The nanobody in this run covered a patch of a hemerythrin-like domain-containing protein from a Rhodospirillaceae bacterium, where the end of a helix lies beside the chain's C-terminal stretch. This surface mixes hydrophobic side chains, charged groups and exposed backbone. All structures and outcomes here were computed, so every gain or loss in binding is a prediction rather than a measurement.

Target sequence: MASKIGFVEWQDSFELGYQPLDDSRRFLVESLNDLSRALGDGDYSEGGRLSLRFINAARRHFAREEDILEVIEFPGREDHKAHHGKLITIAKNLEKLCQDHPDPEDVNRGFLELMNMLLDDVIQGDQDFRDYLPRD

Starting nanobody: QVQLQESGGGLVQAGGSLRLSCAASGSIFRPVRMGWYRQAPGKQRELVAAIFRRGPTSYANSVKGRFTISRDNAANTVYLQMNSLKPEDTAVYYCNVIDVDRSGEFVHYWGQGTQVTVSS

Here is the predicted structure of the unmutated complex.
């Protein structure tokens, strides 16, 4: 048995320095890693369930982030919203791939797409607004 | 309660300069963004410039290169230096502060406005 699906370890360099967002960003990474473990075990029923849990957590996090970016009128807020929509679409596709005769190669590819999009959105993209936040 | 008091408006000839000030007093806790909006008669209020506590600024395209925003964090005061003024800059200018209160909620505060009139 081999898990070929990667894990994301939370690093200090990921921190925005604003606890309400960093807490939910940590939760998303933990949810992604739980999903990775289930898919690595070939448990696609659990993978589907955890994909939905990830979707719901991501929606809550994105709603909070988008509200903050709107209130402070961050110039790049529409681009961030578009990236959030793409991540949700990718996660929904992974949930579907876990249903009705899952193909392990399709599921693995879907997960890697989700993981790469989360890293781009959470780590790279969020740095654009770091200096706009009330950090302490 | 929070009070925003604008000052520095007035009448000036085209090409002239004015400096607006806005001092925040009262229960301001963490003013993450301070800025200026303006509203001319018959028009909607528009953002002119904003400055964040940690340094980022933004400007409306119509004022870039002519206006400079700055803030004194210790005094909870924001300034707008307006150079090369044009008649189309005529408006009431409103100070705006976005504070993050002790419970972590974002709160908008608005000044009463100061008139800027650019003649000729």

Residues are numbered sequentially along each chain, without an antibody numbering scheme. The target presented Ile68, Val71, Ile72 and Glu73 on one side of the patch, and Asp131 through Asp136 on the other. Each round altered the nanobody's parent sequence, meaning the best design up to that point.

## Round 1: position 56

Proline 56 in CDR2, which rested against the target's Asp131 and Tyr132, was changed to alanine. The variant ranked worse and was dropped. It could not be placed reliably on the target; perhaps this version of the loop relied on proline's rigidity or its extra contact surface.

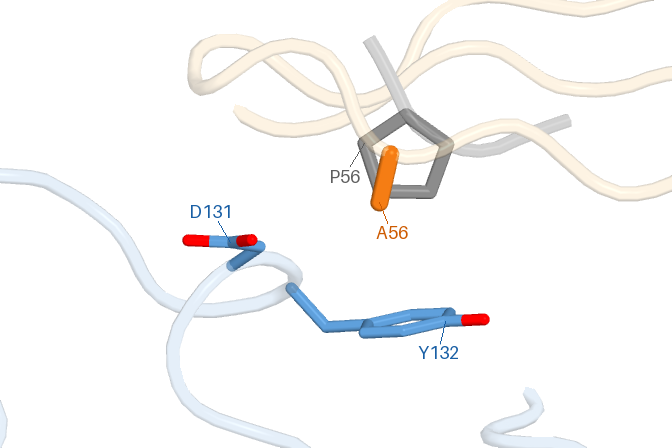
Proline 56 to alanine beside the target's Asp131 and Tyr132, with the old side chain gray, the new one orange and target residues blue. Only one of the repeated predictions is pictured each time, with dashes for its possible hydrogen bonds; the text goes by what most predictions agree on, which may be fewer bonds.

## Round 2: position 52

Phenylalanine 52, a CDR2 residue lying against the target's Ile72 and Tyr132, was changed to leucine. This was predicted to be severely damaging, and phenylalanine stayed. No dependable binding geometry emerged. Leucine is also hydrophobic, but probably lacked the reach and flat face to span those two residues.

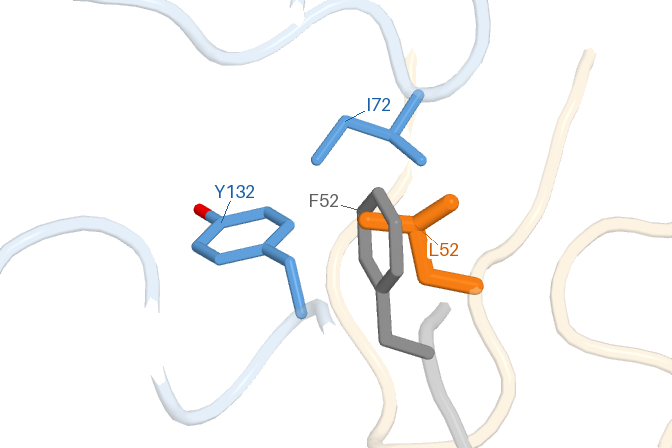
Phenylalanine 52 to leucine, with the target's Ile72 and Tyr132.

## Round 3: position 98

In CDR3, isoleucine 98 touched the target's Val71, and the change was to leucine. It ranked better and entered the parent sequence. Leu98 met the target's Ile72 instead. Leucine branches one carbon farther from the backbone, which may have carried its bulk to a better spot on this hydrophobic surface.

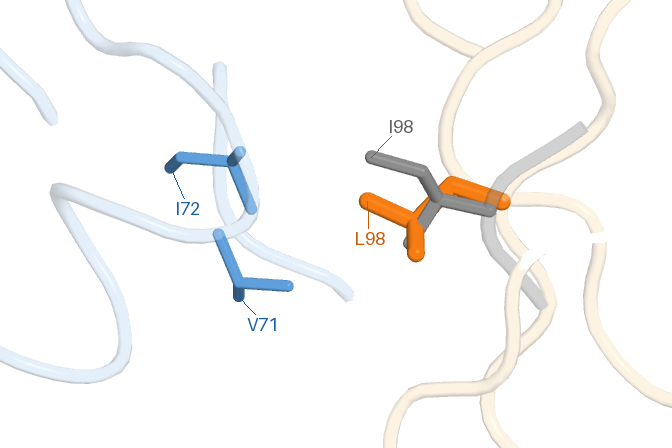
Isoleucine 98 to leucine, with the target's Val71 and Ile72.

## Round 4: position 33

Arginine 33 in CDR1 was changed to glutamate. The arginine had formed a salt bridge with the target's Glu73 and a hydrogen bond to the backbone of Ile72. The variant ranked far worse and was discarded. Its placement was uncertain, but setting one carboxylate beside another would be expected to turn attraction into repulsion.

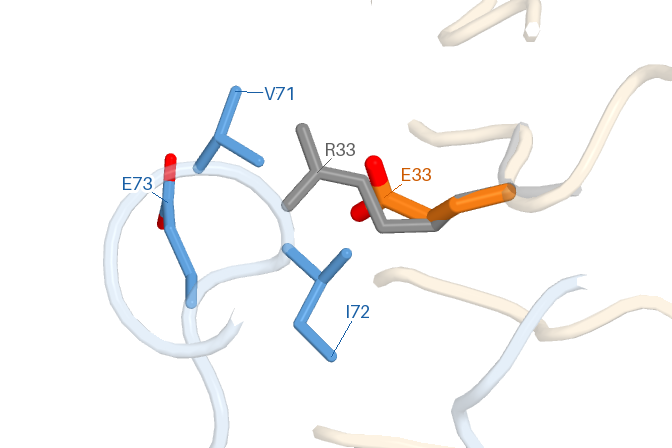
Arginine 33 to glutamate, with the variant laid onto the earlier pose beside the target's Val71, Ile72 and Glu73.

## Round 5: position 52

Phenylalanine 52, still against the target's Ile72 and Tyr132, was changed to tyrosine. The change was predicted to be advantageous and was kept. Tyr52 preserved both contacts and added hydrogen bonds to the target backbone at Ile72 and Glu73. The likely gain was a hydroxyl that found polar partners without displacing the ring.

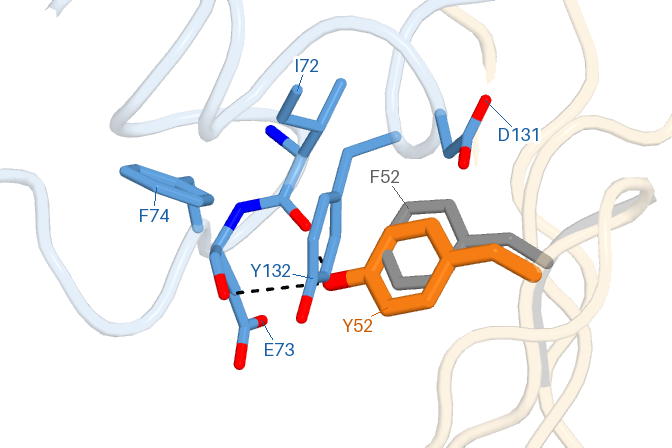
Phenylalanine 52 to tyrosine, with the target's Ile72, Glu73, Phe74, Asp131 and Tyr132.

## Round 6: position 52

Tyrosine 52, with its ring contacts and its bonds to the target's Ile72 and Glu73 backbone, was changed to threonine. The result ranked far below the parent sequence, which stood. The complex could not be modelled convincingly. Threonine has a hydroxyl too, but presumably holds it too close to its own backbone to reach the same partners.

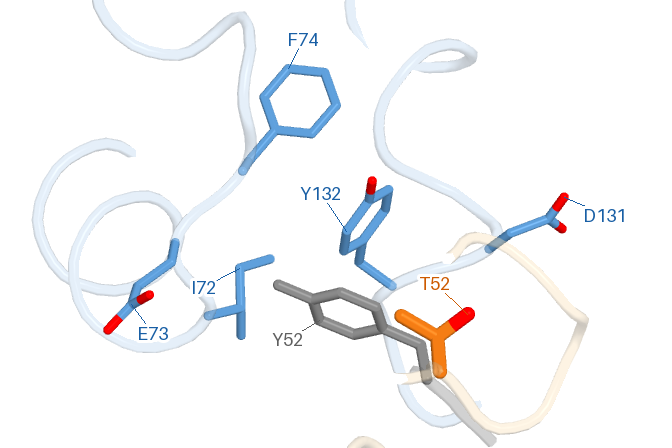
Tyrosine 52 to threonine, with the target's Ile72, Glu73, Phe74, Asp131 and Tyr132.

## Round 7: positions 31, 33 and 56

Three changes came together: proline 31 to leucine, arginine 33 to phenylalanine and proline 56 to alanine. Pro31 in CDR1 had no consistent target contact, Arg33 was paired with the target's Glu73, and Pro56 lay against Asp131 and Tyr132. The combination ranked better, and all three were carried forward.

Leu31 only grazed the target's Pro134, Phe33 covered Ile72 and Glu73, and Ala56 retained Tyr132. The nanobody's Val32 and Leu47 gained contact with Ile72 and Glu73 respectively, and its Arg53 bonded to the backbone of the target's Arg135. Its Arg54 left Asp131, and its Phe106 left Pro134. Broader packing may have outweighed the lost salt bridge, although no single change could be credited.

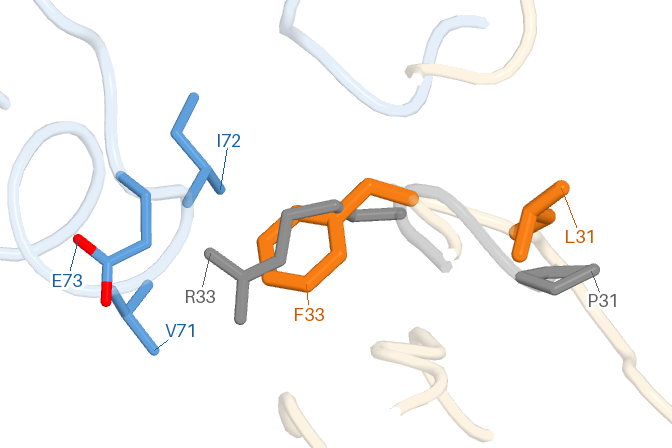
Arginine 33 to phenylalanine and proline 31 to leucine, with the target's Val71, Ile72 and Glu73.

## Round 8: position 56

Alanine 56, touching the target's Tyr132, was changed back to proline. This was predicted to be tolerated, ranking about the same, so alanine remained. Proline regained the target's Asp131, while nearby contacts were traded: the nanobody's Arg30, for instance, replaced Arg53 in bonding to the target's Arg135 backbone. The preference for proline in round 1 apparently depended on the surrounding sequence.

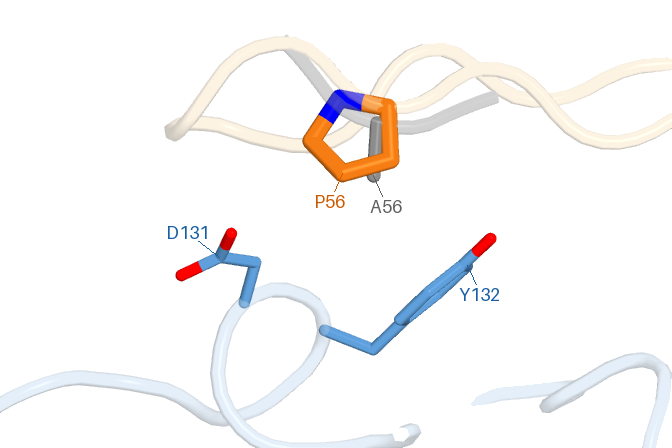
Alanine 56 to proline, with the target's Asp131 and Tyr132.

## Round 9: position 52

Changing tyrosine 52 back to phenylalanine removed the hydroxyl from a residue bonded to the target backbone at Ile72 and Glu73. The variant ranked far worse and was set aside. The nanobody shifted, putting Phe52 against the target's Met115, Asn116 and Leu119, while its Phe33 lost Glu73 and its Ala56 lost Tyr132. Phenylalanine had sufficed to hold the starting pose, so the hydroxyl may have mattered more once Arg33's polar contacts were gone.

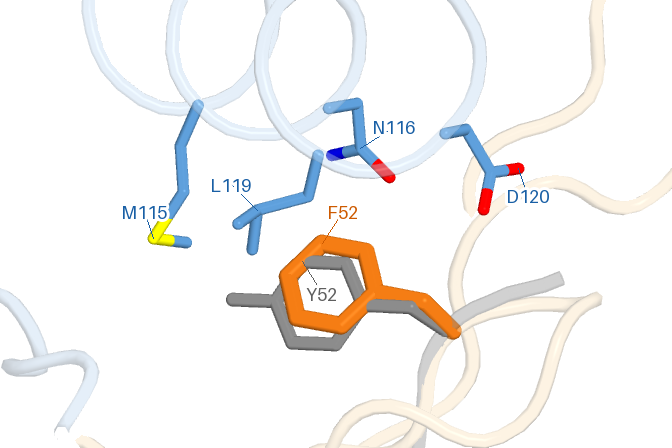
Tyrosine 52 to phenylalanine, with the old binder laid onto the new pose beside the target's Met115, Asn116, Leu119 and Asp120.

## Round 10: position 53

Arginine 53 in CDR2, hydrogen-bonded to the backbone of the target's Arg135, was changed to isoleucine. The prediction was advantageous, and this became the parent sequence.

Ile53 itself only brushed the target's Leu133, Pro134 and Arg135. Its neighbor Arg54, however, gained hydrogen bonds to the target backbone at Leu16, Gly17 and Arg130, and no longer sat near the like charge of Arg135. The nanobody's Thr57 and Ser58 lost hydrogen bonds to Tyr132 and Glu73 respectively. The benefit was probably indirect, with the loop settling so that Arg54 found better partners.

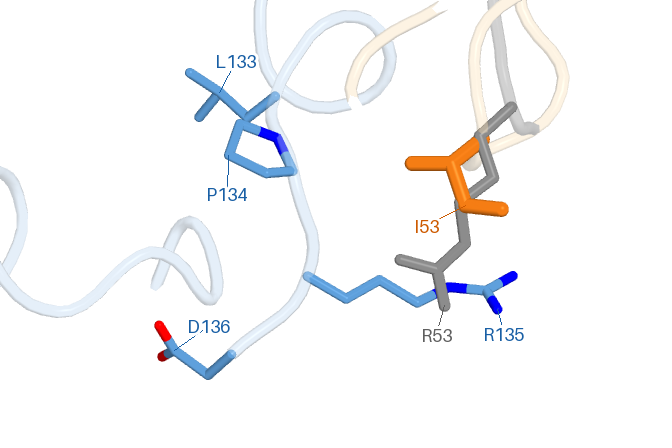
Arginine 53 to isoleucine, with the target's Leu133, Pro134, Arg135 and Asp136.

## Round 11: position 58

Serine 58 in CDR2, in marginal contact with the target's Pro75, was changed to proline. The ranking was essentially unchanged, and serine was retained. Pro58 leaned against the target's Tyr132, but that new contact brought no evident advantage.

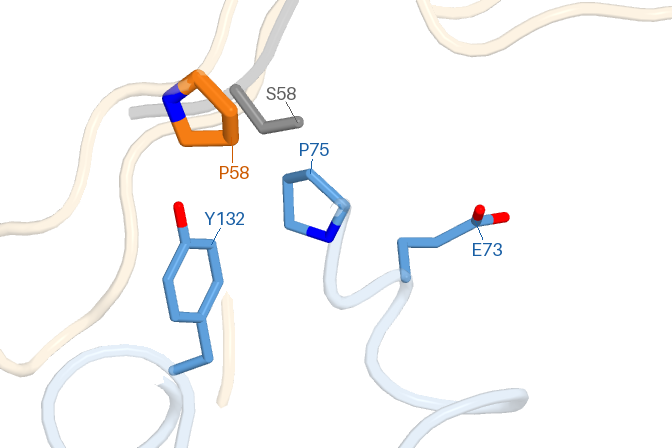
Serine 58 to proline, with the target's Glu73, Pro75 and Tyr132.

## Round 12: position 106

Phenylalanine 106 in CDR3 spanned the target's Ile68, Val71 and Ile72, and was changed to valine. Predicted to be very damaging, the change was rejected. No trustworthy arrangement of the complex was found. Valine was probably too small to cover this hydrophobic face of the helix.

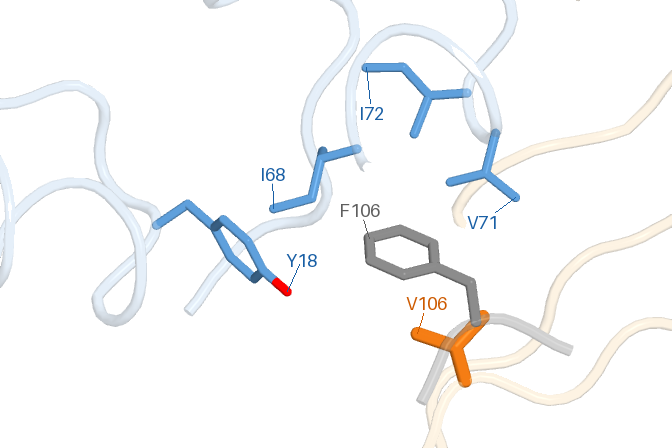
Phenylalanine 106 to valine, with the variant laid onto the earlier pose beside the target's Tyr18, Ile68, Val71 and Ile72.

## Round 13: position 52

Tyrosine 52, now resting against the target's Tyr132 and still bonded to the Ile72 and Glu73 backbone, was changed to methionine. It ranked far worse, so tyrosine stayed. Met52 kept the Tyr132 contact but made neither bond. The nanobody's Thr57 and Ser58 recovered their hydrogen bonds, which seemingly could not compensate for losing the ring and hydroxyl.

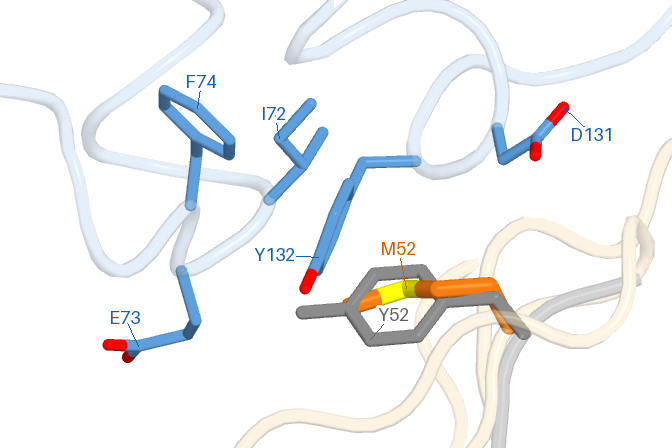
Tyrosine 52 to methionine, with the target's Ile72, Glu73, Phe74, Asp131 and Tyr132.

## Round 14: position 52

The same tyrosine 52, linking the target's Tyr132 to the backbone of Ile72 and Glu73, was changed to arginine. This was predicted to be damaging and was not adopted. Arg52 reached Tyr132 and bonded to the Ile72 backbone, but missed Glu73, and the nanobody's Ala56 lost Tyr132. A long, flat-ended hydrogen-bond donor seemed to imitate tyrosine in part, which may explain a milder penalty than methionine's.

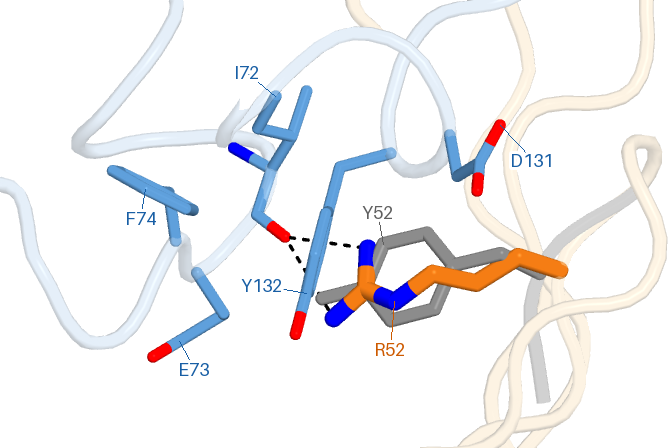
Tyrosine 52 to arginine, with the target's Ile72, Glu73, Phe74, Asp131 and Tyr132.

## Round 15: positions 54, 98 and 100

This round combined arginine 54 to aspartate, leucine 98 to valine and valine 100 to glycine. Arg54 had bonded to the target backbone at Leu16, Gly17, Arg130, Leu133 and Pro134. In CDR3, Leu98 had touched the target's Val71 and Ile72, and Val100 its Pro134.

The variant ranked far worse, and none of the changes was kept. Its position on the target was unresolved. Aspartate cannot donate arginine's hydrogen bonds, and the other changes removed hydrophobic bulk, but their separate costs could not be told apart.

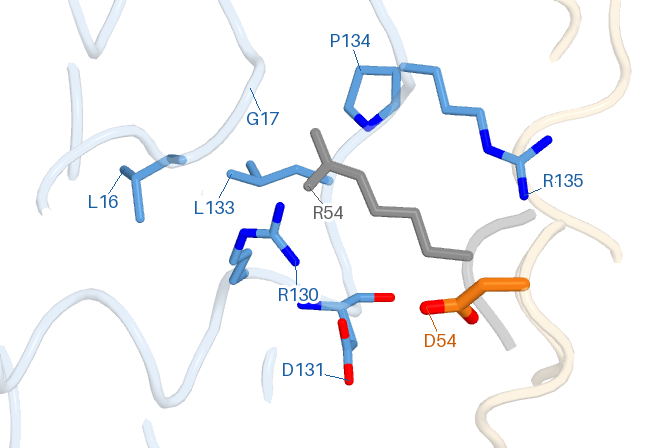
Arginine 54 to aspartate, with the variant laid onto the earlier pose beside the target's Leu16, Gly17, Arg130, Asp131, Leu133, Pro134 and Arg135.

## Round 16: position 33

Phenylalanine 33, lying over the target's Ile72 and Glu73, was changed to valine. The predicted damage was large, and the parent sequence stood. Val33 made no lasting target contact, and the nanobody's Val32 and Leu47 lost Ile72 and Glu73, although its Arg30 gained a salt bridge to Asp136. Both arginine and phenylalanine had reached the target from here, suggesting that valine was too short.

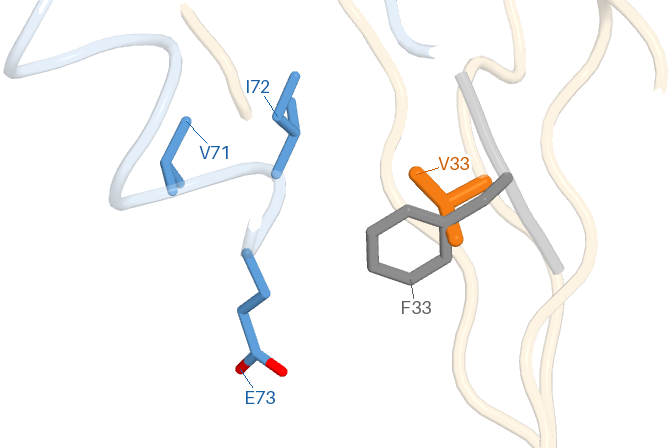
Phenylalanine 33 to valine, with the target's Val71, Ile72 and Glu73.

## Round 17: position 98

Leucine 98, against the target's Val71 and Ile72, was changed back to isoleucine. The reversion ranked far worse, leaving leucine in place. No reliable pose was obtained, even though the starting design had accommodated isoleucine. The direction agreed with round 3, but the contacts did not explain the size of the loss.

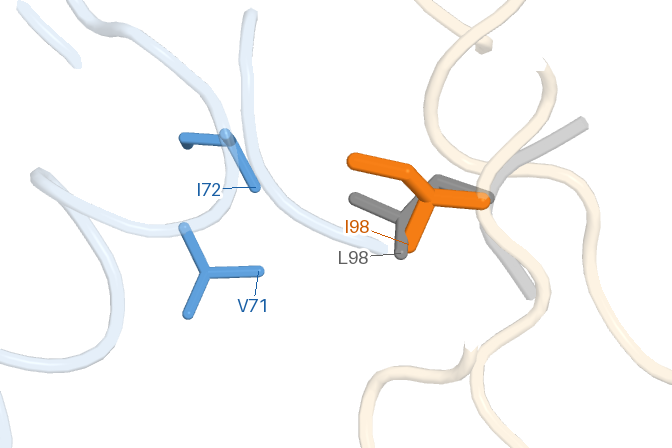
Leucine 98 to isoleucine, with the target's Val71 and Ile72.

## The resulting design

The best design came from round 10 and carried Leu31, Phe33, Tyr52, Ile53, Ala56 and Leu98 as its changes. It ranked far better than the start, and its interface was predicted with confidence.

Final nanobody: QVQLQESGGGLVQAGGSLRLSCAASGSIFRLVFMGWYRQAPGKQRELVAAIYIRGATSYANSVKGRFTISRDNAANTVYLQMNSLKPEDTAVYYCNVLDVDRSGEFVHYWGQGTQVTVSS

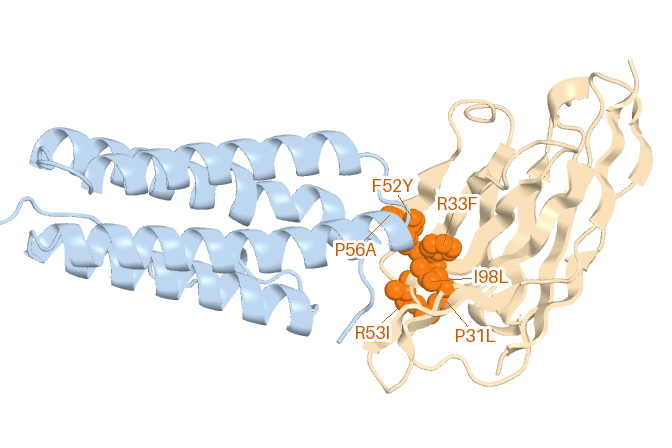
The whole final complex, with the target pale blue, the binder pale orange and the side chains that differ from the start as orange spheres.

## What the target favors

The predictions favored broad hydrophobic cover of the target's Ile68, Val71 and Ile72, supplied by the nanobody's phenylalanine at 106, leucine at 98 and phenylalanine at 33. At 52 they favored tyrosine over every alternative tried, probably because it both met the target's Tyr132 and bonded to the backbone at Ile72 and Glu73.

On the other side of the patch, the nanobody's Arg54 engaged the target backbone extensively, and isoleucine was preferred to arginine beside it at 53. The nanobody's Arg30, Val32 and Val100 surrounded the target's Pro134, while framework Tyr37 and Leu47 met Glu73, though none of these, nor Arg54, was tested alone. Positions 56 and 58 accepted proline in the later designs without gain.

The predictions argued against a negative charge at 33 facing the target's Glu73, valine at 33 or 106, isoleucine at 98, and losing either the ring or the hydroxyl at 52.